Mutations in an antibody Fv modelled against a DapH/DapD/GlmU-related protein

Target, a DapH/DapD/GlmU-related protein from Erysipelotrichales (possibly one domain of it): MDFLKRAQGLEFAYPIVIEDDVWLGANVIVMPGITIGKGAVIGAGSIVTKNIPPYVVAYGNPCQVQKKLIEDKA

Starting Fv (H: heavy, L: light, each numbered sequentially; unprefixed residues belong to the target): VH: EVQLVESGGGLVKPGGSLKLSCAASGFTFEDRIMSWVRQSPEKRLEWVATIQQVFGDQYYPDSVKGRFTISRDNAKNTLYLQMSSLRSDDTAIYYCTRPRITTRSMAYWGQGTILTVSS VL: DIVVTQSPKFMSTSAGDRVSITCKARQDISDKLNWYQQKPGQSPKLLIYRASNRNTGVPDRFTGSGSGTDFTLTISSVQSEDVADYFCQQNYNSLLTFGAGTKLELK

In silico complex, binder last:
């Protein structure tokens, strides 16, 4: 399957962007045009209808940010 | 400061079962992905389980899938590894690890607990 | 599983020498390659993450490089405290794998 042919079809839809290190739980549905930010953790069964900021835990239907993930300083 | 302290290792016969624990402190345990990594007597490192912080999704390599179960008790800040159908090649030091959020690299390791599987 | 192959298995060198350890992935893993050091009697410690970034407290003589399939850990001037086992590890996906390790000795 030619990836470029599939990407051309997506020019007429609102693309989905999943940034680096995102963790998607089982059975997550992401609506067209949504960006899920870097390092976000999306709980199983979530319906993502809005952009998700980086480094958060989010879940639900509709998916909502529950908490920020804060890196410990060592 | 981050501390991970494993316990529950011991001598078990092949086919036996054992549950390991890892007491965690110095961070908000429920917010973190946690993993187990083992090291054989030959010093080979092998990842054996990961549990996600949200809804507890679990991941295993084929070598232990169906025999090992990772779990967590967020109220007790404790990670577990339930092992069953143990084989001699499960003999290892078992480390509790916590990956970093931003890179998922294993920046924090406990001191390990020893499992010996022998007739 | 994404196999990562580490070489050499053993290395004996003199203090002050430059040494390199290689790790090859069987597929493109971008920069998702980490290096660990394990001194005798200790737990592994993170040296390098995302191919080239030194972890906090790691001396400048340790340099990680590479991307895609070929990765290198270089120690520019080996010191006595660098006697250890070194492991690469990929975290490109949720099924993590380690290299078999390299034992570094001074002679």
């Amino acid at each position: 399957m030619d990836f470029l042919k599939r990407a051309q079809g997506l020019e007429f839809a609102y693309p989905i962007v999943i940034e680096d290190d995102v963790w998607l739980g089982a059975n997550v549905i992401v609506m067209p045009g949504i960006t899920i930010g870097k390092g976000a953790v999306i709980g199983a069964g979530s319906i993502v209808t809005k952009n998700i900021p980086p480094y958060v835990v989010a879940y639900g239907n509709p998916c909502q940010v529950q908490k920020k993930l804060i890196e410990d300083k060592a | 400061e981050v501390q991970l302290v494993e316990s529950g290792g011991g001598l078990v016969k092949p086919g036996g079962s054992l549950k390991l624990s890892c007491a965690a402190s110095g961070f908000t345990f429920e917010d973190r992905i946690m993993s187990w990594v083992r090291q054989s007597p030959e010093k080979r490192l092998e990842w054996v389980a990961t549990i996600q912080q949200v809804f507890g999704d679990q991941y295993y390599p084929d070598s232990v899938k169906g025999r090992f179960t990772i779990s967590r008790d967020n109220a007790k800040n404790t990670l577990y590894l339930q092992m069953s159908s143990l084989r001699s090649d499960d003999t290892a030091i078992y480390y509790c690890t916590r990956p970093r959020i931003t890179t998922r690299s294993m920046a924090y390791w406990g001191q390990g607990t020893i499992l010996t599987v022998s007739s | 599983d994404i196999v990562v192959t580490q070489s050499p298995k053993f290395m004996s060198t003199s203090a002050g020498d430059r040494v390199s350890i290689t790790c090859k992935a069987r597929q493109d893993i971008s920069d998702k390659l980490n290096w660990y050091q394990q001194k005798p009697g200790q737990s592994p410690k993170l040296l390098i993450y995302r191919a080239s970034n030194r972890n906090t407290g790691v001396p400048d003589r340790f340099t990680g490089s590479g991307s895609g399939t070929d990765f290198t850990l270089t120690i520019s001037s080996v010191q006595s405290e660098d006697v250890a086992d070194y492991f690469c590890q990929q975290n490109y996906n949720s099924l993590l794998t380690f290299g078999a390790g390299t034992k570094l000795e001074l002679k």

All structures and binding changes here came from computational prediction, and none was measured.

1. The first mutant had asparagine in place of H:Ile101 and arginine in place of H:Ala107, both in CDR-H3. The isoleucine had packed against target loop residues Leu69, Ile70 and Glu71, with a backbone hydrogen bond to Glu71; the alanine had no steady contact. The pair was predicted to be beneficial and became the best design so far. H:Asn101 kept the Leu69 contact and the backbone bond and added a hydrogen bond to the Ile70 backbone, while H:Arg107 only grazed Asp72. The amide may have anchored the target loop, though neither mutation was tested alone.

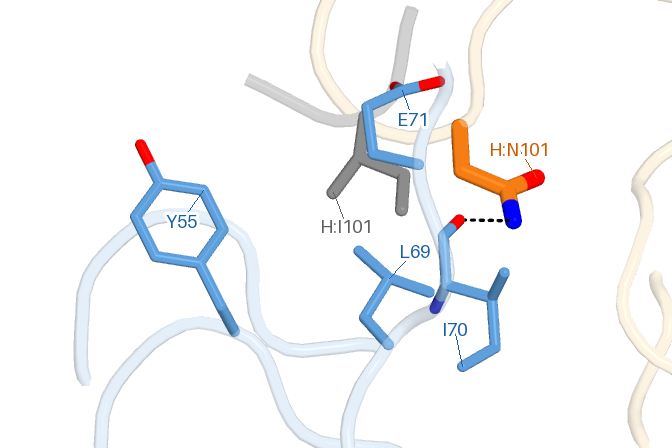
Asparagine in place of H:Ile101 near target Leu69, Ile70 and Glu71, with the old side chain gray, the new one orange and target residues blue. Each close-up shows one of several predicted models, with close polar atoms joined by dashes; a bond that most other predictions lack is treated as absent in the text.

2. Threonine went in place of H:Val54 (CDR-H2), which had rested on target Gly43 and Tyr59, and tryptophan in place of H:Thr102 (CDR-H3), which had touched Tyr55 and hydrogen-bonded to Glu71. The predicted effect was neutral, and the mutant was not kept. H:Thr54 lost steady contact. H:Trp102 gave up the side-chain bond to Glu71 but packed on Leu69 and bonded to its backbone, so gains and losses may have cancelled.

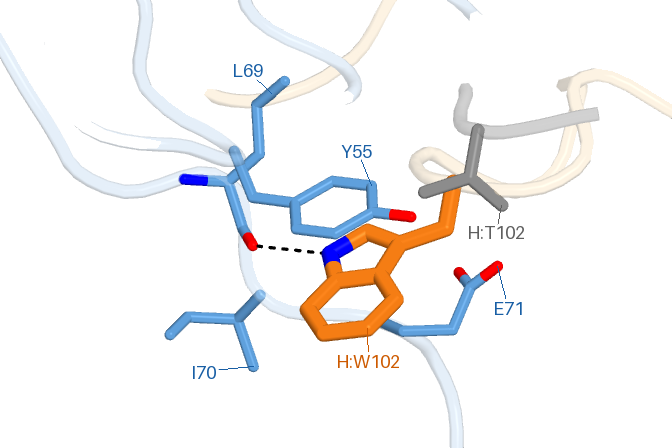
Tryptophan in place of H:Thr102, with target Tyr55, Leu69 and Glu71.

3. Tyrosines were put in place of H:Arg98, the CDR-H3 salt-bridge partner of Asp72, and H:Asn101, which had bonded to the Ile70 backbone. Together they were predicted to be strongly deleterious. No reliable pose emerged, so the loss of these polar links was only a possible explanation.

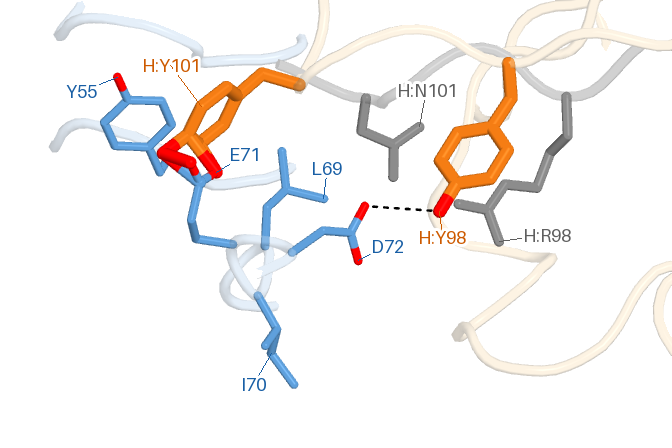
Tyrosines in place of H:Arg98 and H:Asn101, with target Leu69 through Asp72.

4. This mutant carried isoleucine in place of H:Phe55, a CDR-H2 residue lying against target Tyr59, and valine in place of H:Asn101, the partner of Leu69, Ile70 and Glu71. It was predicted to be deleterious. H:Ile55 touched Gly43 and Ala44 instead of Tyr59, and H:Val101 could not hydrogen-bond to Ile70 through its side chain. Either loss could have been responsible.

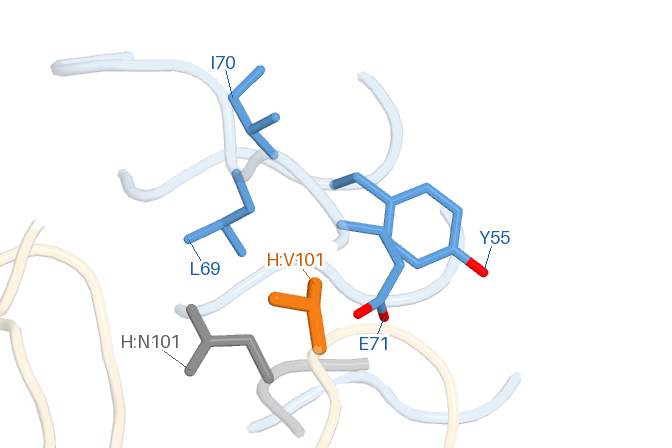
Valine in place of H:Asn101, with target Leu69, Ile70 and Glu71.

5. Tyrosine in place of H:Arg98, which had paired with Asp72, was tried alone. The prediction was deleterious. The tyrosine found no steady partner, and CDR-H1 lost its packing on Ile70 and Glu71. An uncharged ring probably could not substitute for the attraction between arginine and carboxylate.

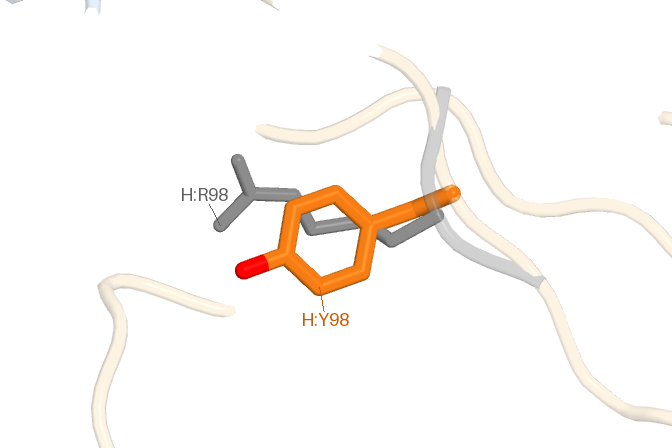
Tyrosine in place of H:Arg98, with the old binder overlaid on the new pose and no target residue near enough to draw.

6. Phenylalanine was placed at H:Arg100, a CDR-H3 residue that had leaned on Glu71 without forming a salt bridge. This mutation was predicted to be neutral and was not kept. The ring packed against Glu71 and Asp72, while L:Thr56 lost a hydrogen bond to the Ala74 backbone. Positive charge appeared dispensable here, at least with a large replacement.

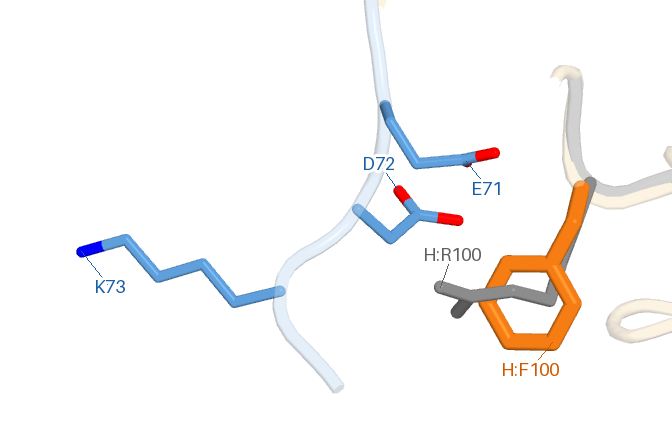
Phenylalanine in place of H:Arg100, with target Glu71, Asp72 and Lys73.

7. Leucine in place of H:Tyr59 (CDR-H2), which had packed on and hydrogen-bonded to Trp23, was combined with valine in place of H:Arg100, beside Glu71. A strongly deleterious effect was predicted, and the complex could not be modelled with confidence. Leucine lacks tyrosine's ring and hydroxyl, which may have loosened the hold on Trp23, but the smaller residue at H:100 could also have contributed.

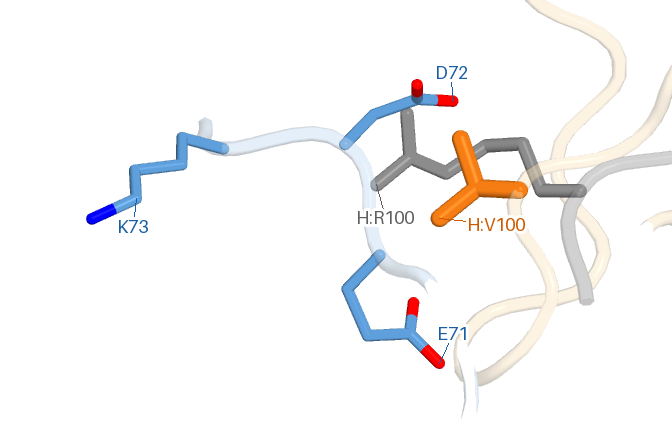
Valine in place of H:Arg100, with target Glu71, Asp72 and Lys73.

8. H:Asp57 in CDR-H2 had only brushed Gly25, Ala26 and Ala44. Phenylalanine in its place was predicted to be deleterious, and no dependable pose was found. These small target residues leave backbone accessible, which may suit a hydrogen-bonding side chain better than a bulky nonpolar ring.

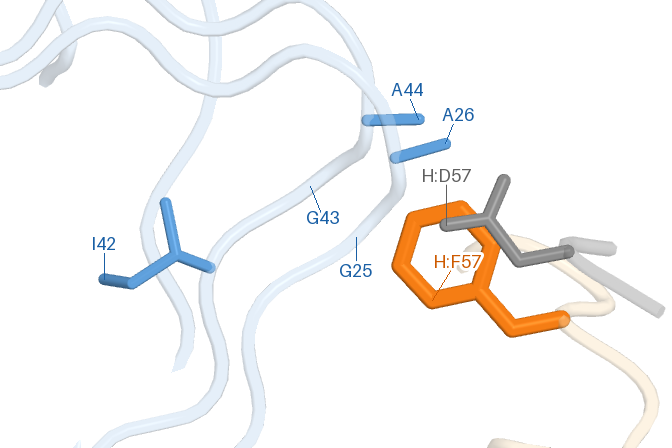
Phenylalanine in place of H:Asp57, with target Gly25, Ala26 and Ala44.

9. Asparagine went in place of H:Asp31 (CDR-H1), which had formed a salt bridge with Lys67 and touched Ile70, and isoleucine returned in place of H:Asn101, the partner of the Ile70 backbone. The combination was predicted to be strongly deleterious and yielded no trustworthy pose. Isoleucine had been accommodated in the starting design, so neutralizing H:Asp31 plausibly added to the cost.

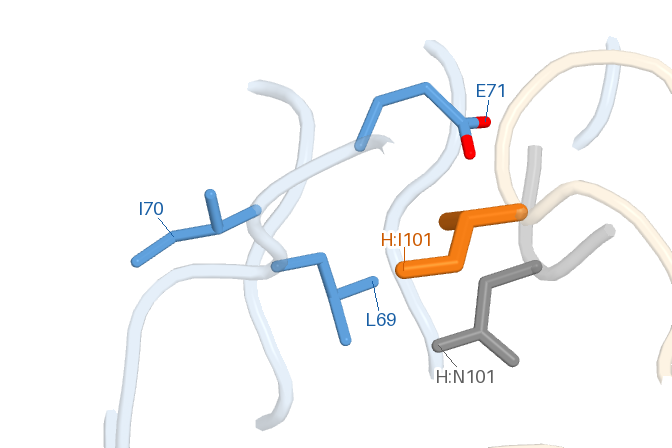
Isoleucine in place of H:Asn101, with target Leu69, Ile70 and Glu71.

10. The next mutant had alanine in place of H:Val54, against target Gly43 and Tyr59, and isoleucine in place of H:Thr102, against Tyr55 and Glu71. It came out neutral in the prediction and was set aside. H:Ala54 made only glancing contact with the target's strands. H:Ile102 kept the packing and the backbone bond to Glu71, suggesting that the threonine hydroxyl was not essential.

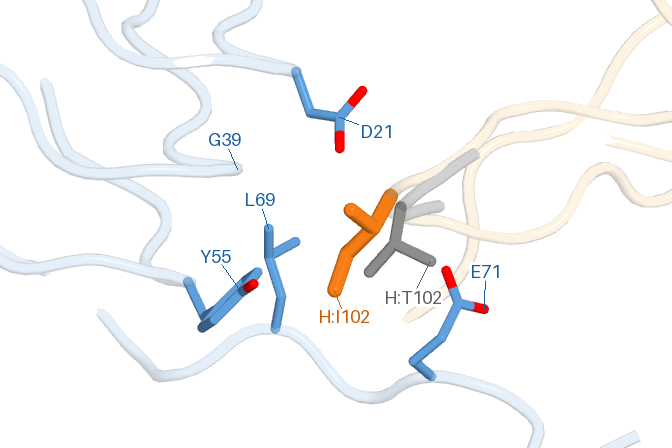
Isoleucine in place of H:Thr102, with target Tyr55, Leu69 and Glu71.

11. Valine in place of H:Asn101, which had touched Leu69 and bonded to Ile70 and Glu71, was now the only mutation. It was predicted to be deleterious. Valine kept the backbone bond to Glu71 and packed on Leu69 and Glu71, but the bond to Ile70 disappeared, as did CDR-H1 packing there. This supported a role for the asparagine amide, and meant that valine could account for the result of mutant 4.

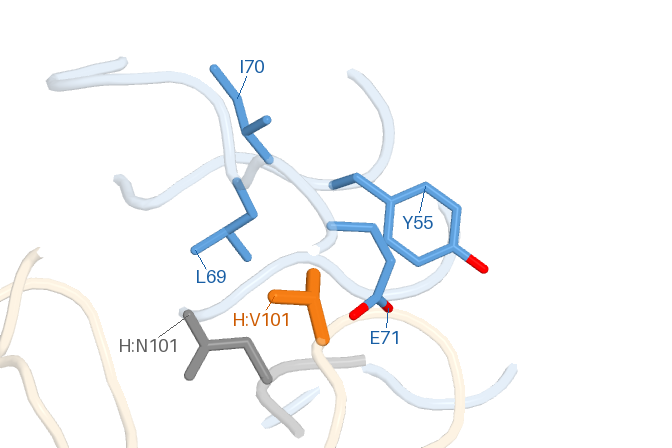
Valine in place of H:Asn101 as a single mutation, with target Leu69, Ile70 and Glu71.

12. Asparagine was put in place of H:Arg100, which had packed on Glu71, and tyrosine in place of H:Arg107, at the fringe of Asp72. The predicted effect was strongly deleterious, with no credible pose. Those modest contacts did not explain so large a change, although removing two positive charges near an acidic loop may have mattered.

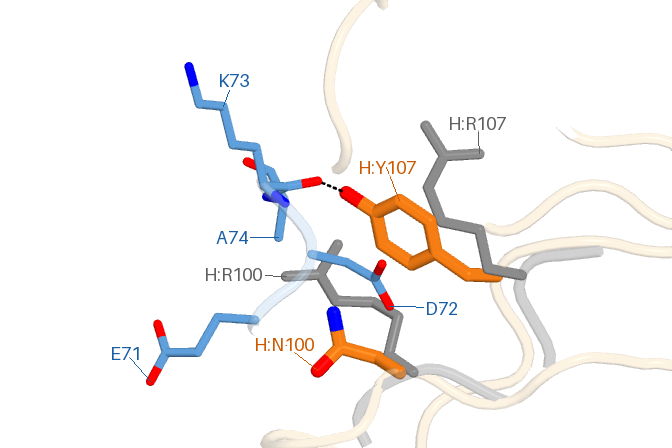
Asparagine in place of H:Arg100 and tyrosine in place of H:Arg107, with target Glu71 through Ala74.

13. Tyrosines went in place of H:Gln52 (CDR-H2), which had packed on Trp23, and L:Lys32 (CDR-L1), which had formed salt bridges with Asp20 and Asp21. This mutant was predicted to be strongly deleterious, and its pose was unresolved. Crowding at Trp23, loss of charge pairing, or both could have been the cause.

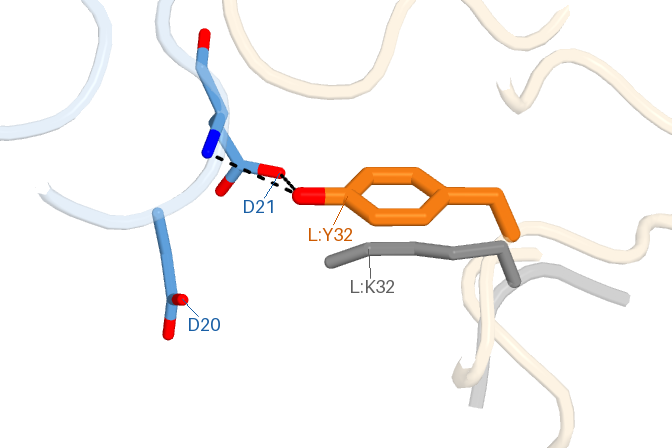
Tyrosine in place of L:Lys32, with target Asp20 and Asp21.

14. Tyrosine in place of H:Val54, next to target Gly43 and Tyr59, came with glutamine in place of H:Asn101, bonded to the Ile70 backbone. The pair was predicted to be deleterious. H:Tyr54 lay against Val57 instead, and H:Gln101 kept the Leu69 and Glu71 interactions but missed Ile70. The longer side chain may have misplaced the amide, though the tyrosine's share was unknown.

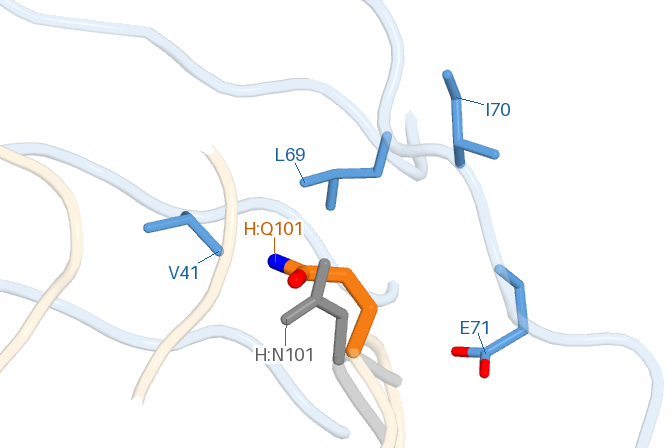
Glutamine in place of H:Asn101, with target Leu69, Ile70 and Glu71.

15. Glutamate was tried in place of H:Asp57, which had been at the edge of Gly25, Ala26 and Ala44. Predicted to be beneficial, this mutant became the best design so far. H:Glu57 packed against Gly25 and Ala26 and hydrogen-bonded to the Ala26 backbone. The extra methylene probably brought the carboxylate within reach of a bond that aspartate had missed and phenylalanine could not make.

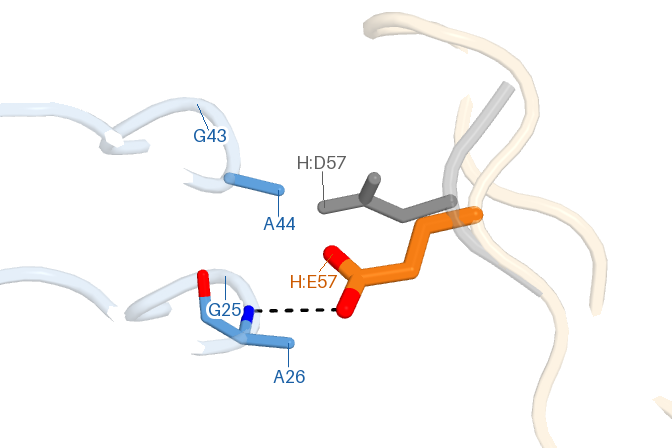
Glutamate in place of H:Asp57, with target Gly25, Ala26 and Ala44.

16. H:Arg32 in CDR-H1 had packed on Ile70 and Glu71 and formed salt bridges with Glu71 and Asp72. Phenylalanine in its place was predicted to be beneficial and was carried forward. The ring kept the packing without the salt bridges. No new contact explained the gain, but a rigid hydrophobic group may have covered Ile70 better, and exposed salt bridges often contribute little.

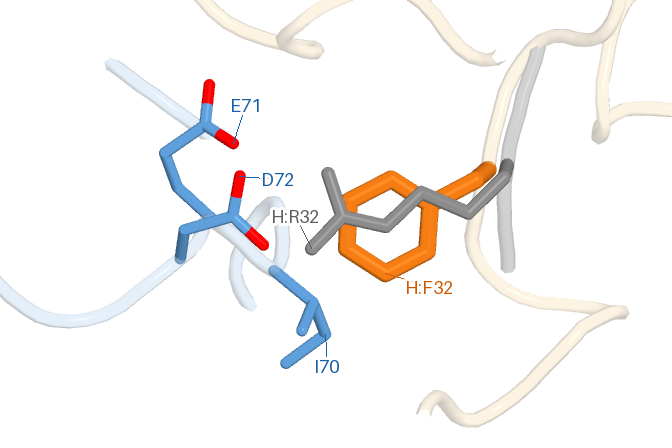
Phenylalanine in place of H:Arg32, with target Ile70, Glu71 and Asp72.

17. Tyrosines were introduced in place of H:Ile33 (CDR-H1), against Trp23, and H:Thr102, against Tyr55 and Glu71. The prediction was beneficial, making this the best design so far. H:Tyr33 stayed on Trp23, while H:Tyr102 traded the side-chain bond to Glu71 for packing on Leu69 and a bond to its backbone. Larger aromatic surfaces may have helped, but tryptophan had made the same contacts in neutral mutant 2, so H:Tyr102 could not be singled out.

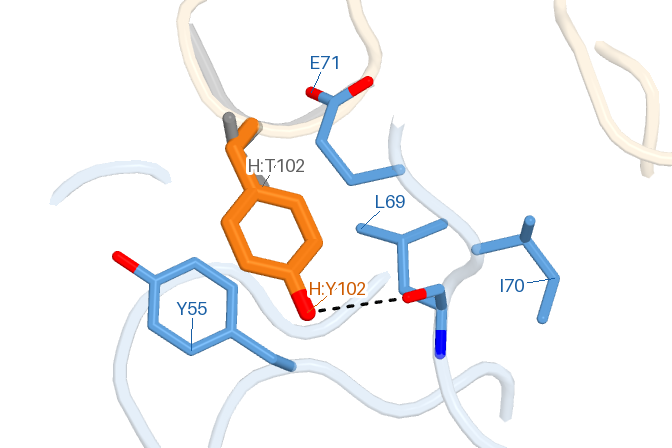
Tyrosine in place of H:Thr102, with target Tyr55, Leu69 and Glu71.

18. Glutamine went in place of H:Tyr59 and asparagine in place of H:Arg104 (CDR-H3). Both old residues had packed on Trp23, with the tyrosine hydrogen-bonding to it and the arginine to the Asp21 backbone. The mutations were predicted to be strongly deleterious. H:Gln59 scarcely reached Trp23, H:Asn104 lost steady contact, and the pose shifted, costing packing on Leu69 and Ile70. The smaller side chains probably failed to enclose the indole.

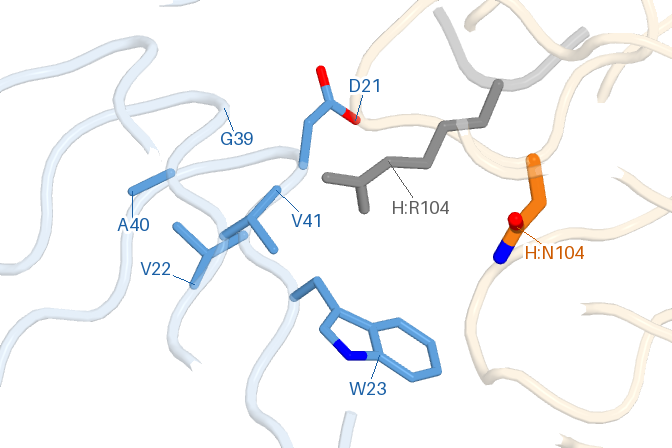
Asparagine in place of H:Arg104, with target Asp21, Val22 and Trp23.

Mutant 17 was the best overall, with a confidently modelled interface and a large predicted benefit over the start. It carried H:Phe32, H:Tyr33, H:Glu57, H:Asn101, H:Tyr102 and H:Arg107.

Final sequence: VH: EVQLVESGGGLVKPGGSLKLSCAASGFTFEDFYMSWVRQSPEKRLEWVATIQQVFGEQYYPDSVKGRFTISRDNAKNTLYLQMSSLRSDDTAIYYCTRPRNYTRSMRYWGQGTILTVSS VL: DIVVTQSPKFMSTSAGDRVSITCKARQDISDKLNWYQQKPGQSPKLLIYRASNRNTGVPDRFTGSGSGTDFTLTISSVQSEDVADYFCQQNYNSLLTFGAGTKLELK

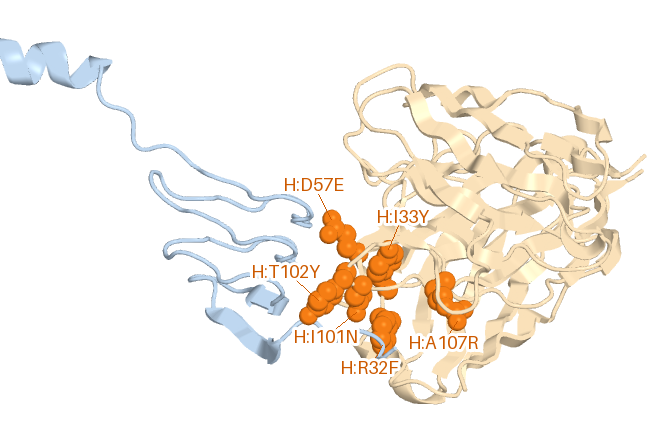
The final complex, with the target pale blue, the binder pale orange and side chains that differ from the start as orange spheres.

The predictions favored a binder that gripped two target regions. At the loop from Leu69 to Asp72, they favored backbone hydrogen bonds from H:Asn101 and H:Tyr102, a hydrophobic ring from H:Phe32 over Ile70, and a positive charge from H:Arg98 at Asp72. At Trp23, they favored an enclosure of aromatic and long side chains, including H:Tyr33, H:Gln52, H:Tyr59 and H:Arg104, with H:Glu57 reaching the nearby Ala26 backbone. H:Val54 and H:Phe55 covered target Tyr59, while H:Asp31 paired with Lys67, and L:Lys32 and L:Arg50 faced the acidic Asp20 and Asp21 patch.

The clearest mutations to avoid were valine at H:101, tyrosine at H:98 and phenylalanine at H:57. Shrinking the residues around Trp23, or removing the charge at H:31 or L:32, was also disfavored, though only tested in double mutants. Charge pairing was not needed everywhere: phenylalanine in place of arginine was predicted to be neutral at H:100 and beneficial at H:32.